Engineer: The target is the serine-protein kinase RsbW from Methanobrevibacter, possibly just one domain of it: MEKIVVPGKVEYLSQVQEFINSKLKYYELLPKFQMQLELVIEEIFINIVKYAHMEDSSENKIVIYSLFDEESSVLTIKFVDKGIPFNPLKEEDPDLNADIENRKIGGLGLFLVKKNTDELEYKYKKGKNILTFKKSLK

The starting design is an 89-residue minibinder: NELPEKLVKEAAKNMAKFKDFVLENVEFLDEKEKEDFSAFADKQADFGVSEILSGKVTTEKEAKNALRIVRRIILRVVLLIIAKAEEKQ

Analyst: All structures and binding outcomes here are computed predictions, not assay measurements.

Engineer: Does R72P, in the binder's third helix, make it bind the target better?

Analyst: No, it is predicted to bind far worse, so the starting design remains the running best. The binder's Arg72 lies against the target's Glu42 and Ile46 and forms a salt bridge with Glu43. With proline, no reliable complex emerges. Proline has no charge and cannot donate a backbone hydrogen bond, so it probably costs the salt bridge and distorts the helix too.

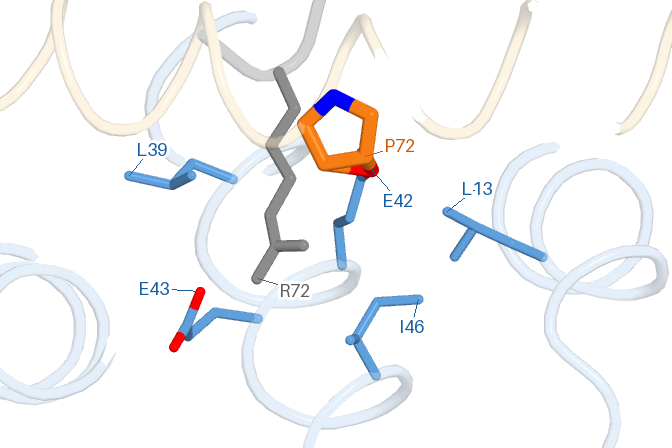
R72P near the target's Glu42, Glu43 and Ile46, with the old side chain gray, the new one orange and target residues blue. The close-ups each come from a single predicted structure, whose polar contacts are dashed; only those that persist from model to model count as bonds in the text.

Engineer: Suppose E51D and R68N are both present. Does the design become a poorer binder?

Analyst: Yes, a far poorer one in the prediction, and both are dropped. The binder's Glu51, in helix 2, has no steady contact, while its Arg68, in helix 3, rests on the target's Val10 and Leu13 and pairs with Glu42. The variant cannot be placed with confidence. Short, neutral asparagine is the likelier culprit, but this round does not separate the two mutations.

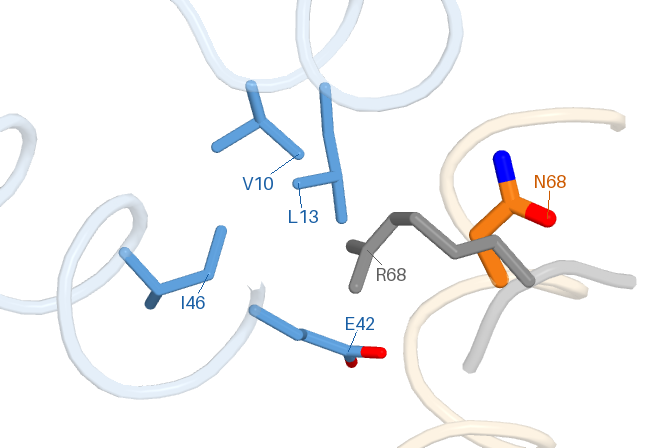
R68N with the target's Val10, Leu13, Glu42 and Ile46.

Engineer: How does a variant with P4A and F47Y compare with the running best in affinity?

Analyst: It is predicted to outperform it, and both mutations carry forward. The binder's position 4, in helix 1, has no steady target contact before or after. In helix 2, its Phe47 leans on the target's Ile105, whereas Tyr47 has no lasting partner. The contacts don't explain the gain. Alanine may suit the helix better than proline, but neither mutation can take the credit alone.

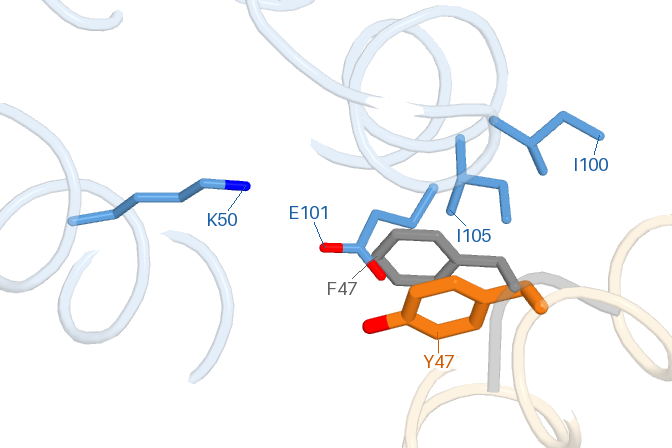
F47Y with the target's Ile100, Glu101 and Ile105.

Engineer: In terms of binding, is L79Y an improvement or a regression?

Analyst: A large predicted regression, so leucine stays. The binder's Leu79, in helix 3, nestles among the target's Met35, Gln36 and Leu39. Tyrosine leaves the model without a dependable binding arrangement. I infer that this largely greasy patch has too little room for a rigid ring tipped with a hydroxyl.

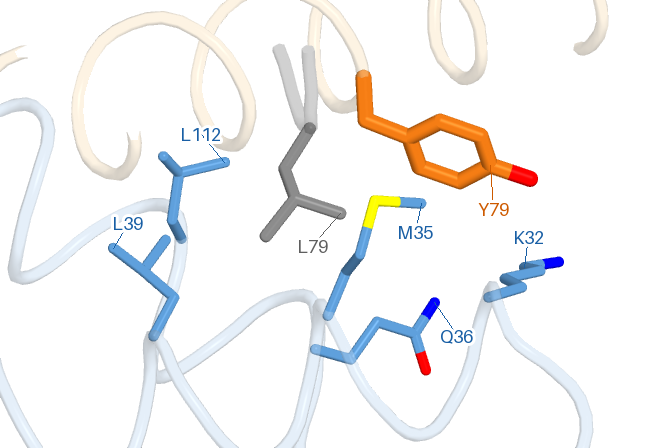
L79Y laid onto the earlier design's pose, near the target's Met35, Gln36 and Leu39.

Engineer: In which direction does K43M shift affinity?

Analyst: Neither; predicted affinity is about unchanged, and the mutation is not kept. In the running best, the binder's Lys43, in helix 2, only grazes the target's Ile105, and methionine does the same. The binder's Ile82 picks up a contact with the target's Lys32, to no evident benefit. The charge at position 43 seems to matter little.

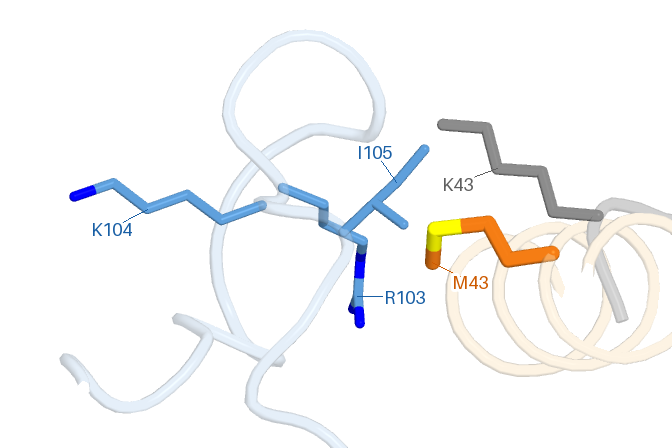
K43M beside the target's Arg103, Lys104 and Ile105.

Engineer: Does K88R, near the end of helix 3, improve binding?

Analyst: Yes, predicted binding rises sharply, making this the new running best. Neither lysine nor arginine holds a steady target contact there, but the binder shifts its position. Its Phe21 now meets the target's Pro31 and Met35, and its Asn25 meets Pro31. Meanwhile, its Phe40 leaves the target's Leu108, and its Val78 leaves Met35. Bringing helix 1 into the interface may account for the gain, though the contacts don't show why arginine causes the shift.

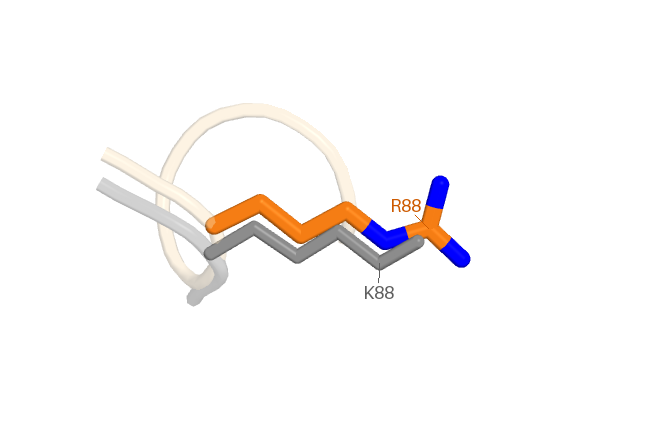
K88R, with no target residue close enough to be drawn.

Engineer: Suppose L75V is present. Is this a poorer binder?

Analyst: Yes, much poorer by prediction, and it is set aside. The binder's Leu75, in helix 3, fits against the target's Met35, Glu38 and Leu39, and with valine no convincing complex forms. Valine is also hydrophobic, but it is shorter and branches next to the backbone, which helices tolerate less well. It probably cannot fill the same space.

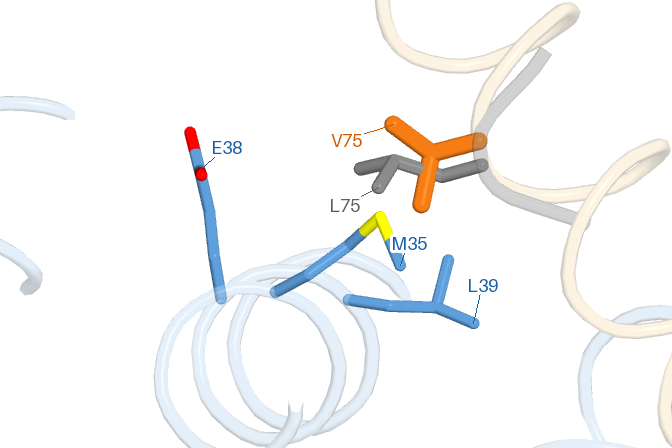
L75V against the target's Met35, Glu38 and Leu39.

Engineer: How does R72M together with L80R compare with the running best?

Analyst: Its predicted affinity falls far short, so neither is kept. The binder's Met72 lies along the target's Leu39, Glu42 and Glu43, but loses arginine's salt bridge to Glu43 and its contact with Ile46. Also in helix 3, Arg80 keeps leucine's contact with the target's Leu108 and adds a hydrogen bond to the backbone of Ala98, while the binder's Arg76 loses touch with Leu108. The missing salt bridge would fit the proline result, but a new charge beside a hydrophobic patch could hurt as well.

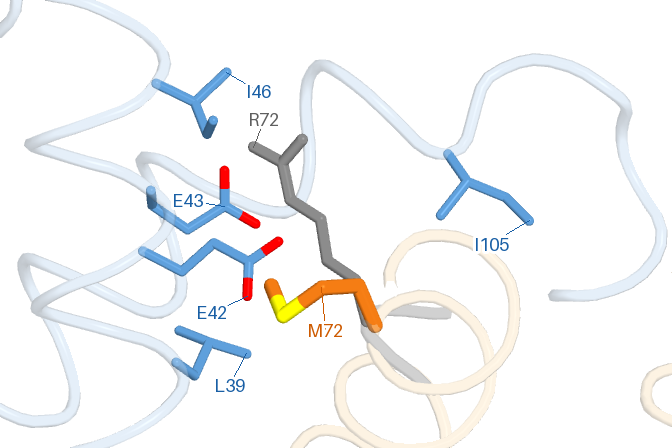
R72M with the target's Leu39, Glu42, Glu43 and Ile46.

Engineer: Is Y47V an improvement or a regression?

Analyst: A steep regression in predicted binding, so tyrosine stays. The binder's Tyr47 only brushes the target's Arg103, whereas valine settles against Ile105. The whole binder moves, regaining the Phe40 and Val78 contacts it gave up with K88R and losing those of Phe21 and Asn25. That reversal suggests the helix 1 contacts are worth more than the ones that replace them.

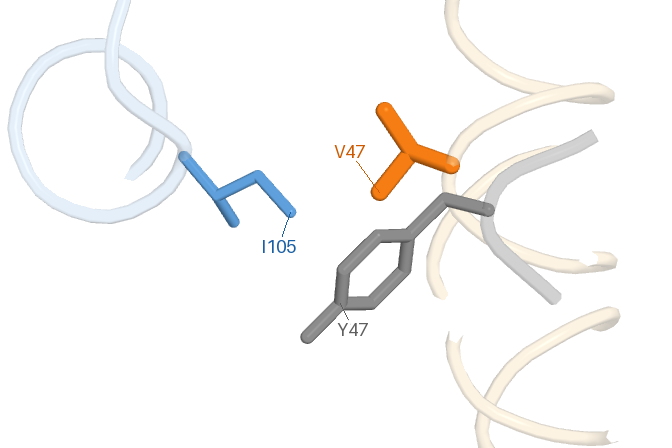
Y47V near the target's Ile105, with the old binder laid onto the new pose.

Engineer: Which way does N65D move affinity?

Analyst: Downward; affinity is expected to drop, and asparagine is retained. The binder's position 65, in helix 3, makes only glancing contact with the target's Val10 in either form, so the contacts don't explain the loss. One possibility is that the added negative charge is unwelcome near a target face bearing Glu11 and Glu42.

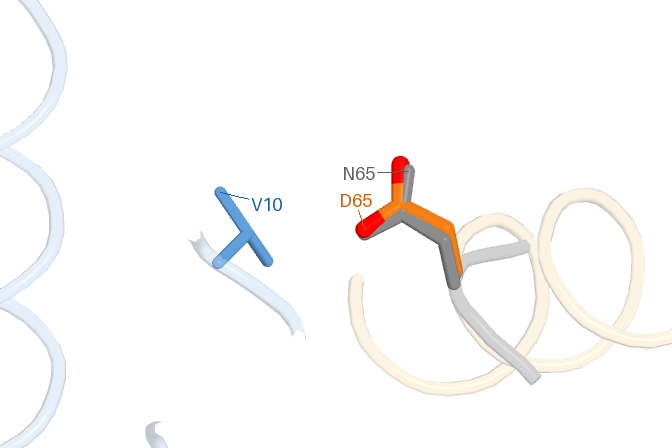
N65D beside the target's Val10.

Engineer: Do F40A and K61M together make the binder bind better?

Analyst: No, predicted binding stays about the same, and the running best stands. The binder's Phe40, in helix 2, has no steady contact at this stage, nor does alanine. In helix 3, Met61 gives up lysine's salt bridge with the target's Glu11. Elsewhere, the binder's Val22 gains the target's Met35, while its Leu79 loses Met35 and its Arg76 loses Leu108. The Glu11 bridge looks dispensable, unless the other changes make up for it.

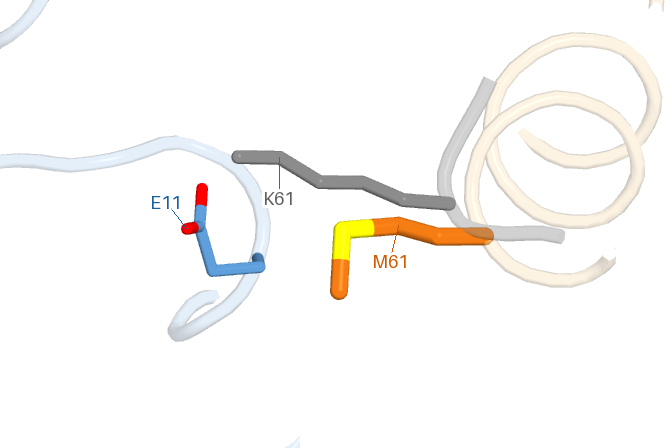
K61M beside the target's Glu11.

Engineer: Suppose we have E86Q. Does the design become a poorer binder?

Analyst: Yes, it is modelled as far poorer, and is not adopted. The binder's Glu86, late in helix 3, forms a salt bridge with the target's Lys32. Glutamine has nearly the same shape but no charge, and the prediction no longer settles on a trustworthy pose. That points to the negative charge as what counts.

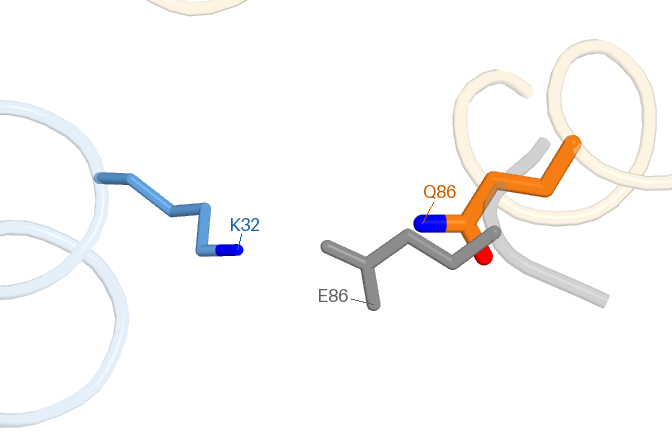
E86Q laid onto the earlier design's pose, beside the target's Lys32.

Engineer: And how does E86M compare with the running best?

Analyst: It falls far short in predicted affinity, so glutamate stays. Methionine is long and flexible but cannot form the salt bridge with the target's Lys32, and again the binder has no reliable placement. With polar and hydrophobic neutral replacements both faring badly, the charge pair is the simplest explanation.

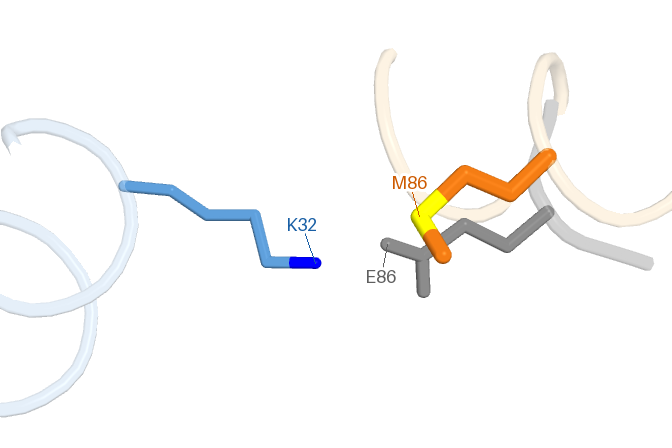
E86M laid onto the earlier design's pose, next to the target's Lys32.

Engineer: Is R71N combined with E86Q an improvement or a regression?

Analyst: A large regression, as computed, and both are discarded. The binder's Arg71, in helix 3, pairs with the target's Glu38, and its Glu86 with Lys32. The variant removes both charges and yields no credible complex. Since E86Q does that on its own, this round says little about asparagine at 71.

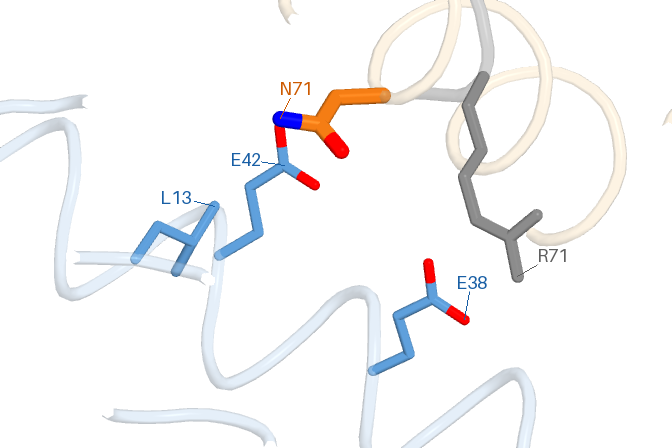
R71N laid onto the earlier design's pose, near the target's Leu13, Glu38 and Glu42.

Engineer: In which direction does R71D alone shift affinity?

Analyst: Steeply downward in the prediction, so arginine remains. Aspartate puts a short, negative side chain where the binder's Arg71 bridges to the target's Glu38, and no pose is well supported. Attraction probably turns into repulsion, although this cannot tell us whether a neutral residue would do.

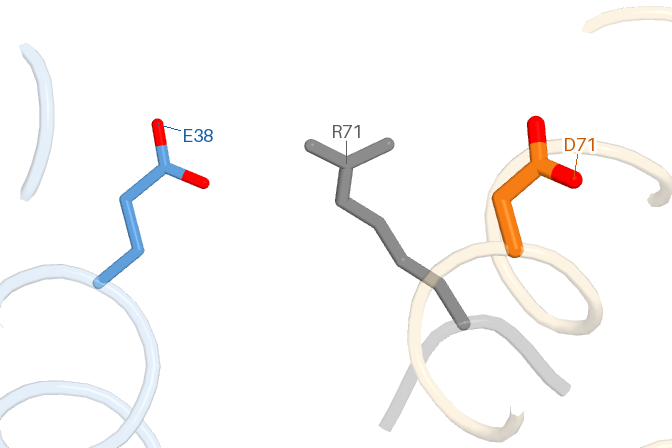
R71D beside the target's Glu38.

Engineer: Does A83L improve binding?

Analyst: Yes, predicted binding goes up, and this becomes the running best. The binder's Ala83, in helix 3, touches only the target's Lys115. Leucine keeps that contact and reaches Phe111 as well. It probably fills spare room, burying more nonpolar surface against the ring and the hydrocarbon stem of the lysine while still suiting the helix.

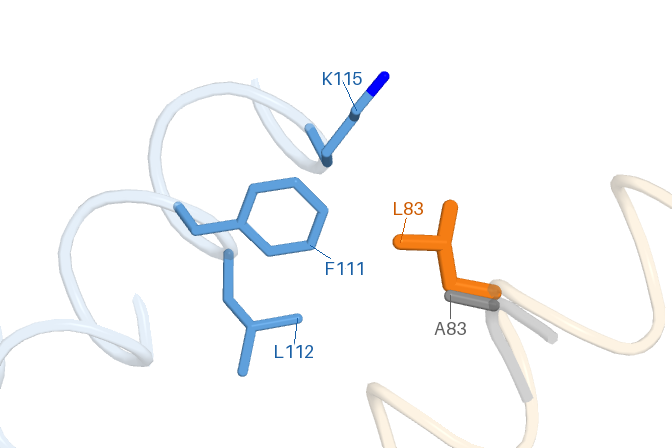
A83L with the target's Phe111, Leu112 and Lys115.

Engineer: Suppose L29A is added. Does that give a poorer binder?

Analyst: No, a better one by prediction, and it is kept. The binder's position 29 lies in a loop and has no steady target contact as leucine or alanine. Elsewhere, the binder's Val78 regains the target's Met35, while its Asn25 loses a contact with that residue. The effect seems indirect, perhaps a small adjustment in how the helices sit, and the contacts don't settle the cause.

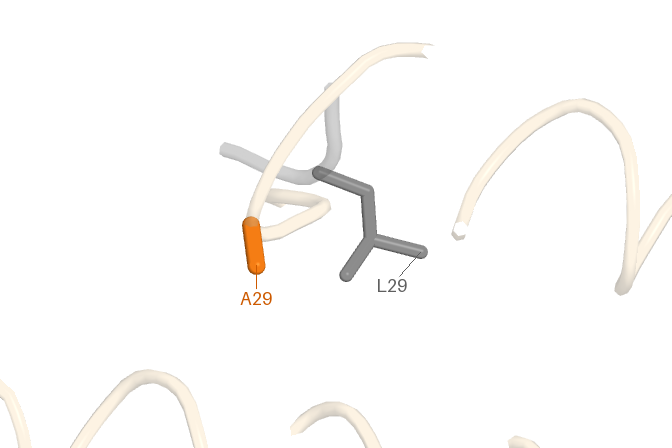
L29A, with no target residue near enough to be drawn.

Engineer: Which design comes out best overall?

Analyst: The one carrying P4A, L29A, F47Y, A83L and K88R. It is predicted to bind far better than the starting design, with a confidently modelled interface.

Its sequence is: NELAEKLVKEAAKNMAKFKDFVLENVEFADEKEKEDFSAFADKQADYGVSEILSGKVTTEKEAKNALRIVRRIILRVVLLIILKAEERQ

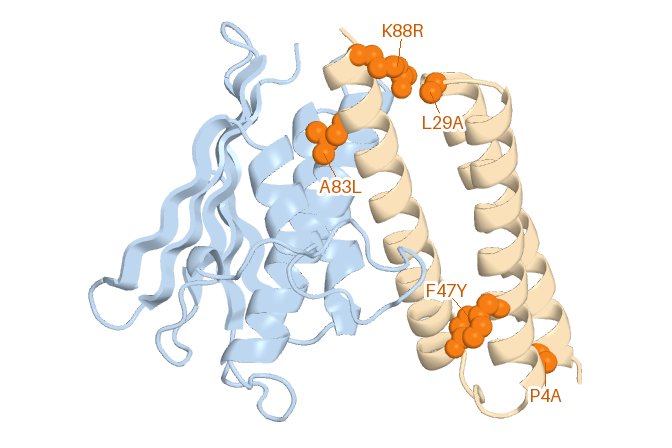
The final complex, with the target pale blue, the binder pale orange and side chains that differ from the start as orange spheres.

Engineer: So what does this target want from a binder?

Analyst: The predictions favor a helix whose charges complement the target's. The binder's Arg68, Arg71, Arg72 and Arg76 meet the target's acidic Glu42, Glu38 and Glu43, while its Glu86 answers Lys32. The evidence is clearest for Glu86; Arg68 is changed only alongside another mutation, and Arg76 never is.

Between those charges, the predictions favor well-fitted aliphatic side chains: the binder's Leu75 and Leu79 against the target's Met35 and Leu39, and its Leu83 against Lys115, though the Phe111 contact does not persist in the final model. They also favor the pose that brings the binder's Phe21 and Asn25 to the target's Pro31, with Tyr47, Arg88 and Ala29 retained despite having little or no direct contact. The binder's Lys43, and possibly Lys61, look more forgiving.

On the binder, they argue against proline within the contact helix, aspartate at 65 or 71, a neutral residue at 86, valine at 47 or 75, and a bulky ring at 79.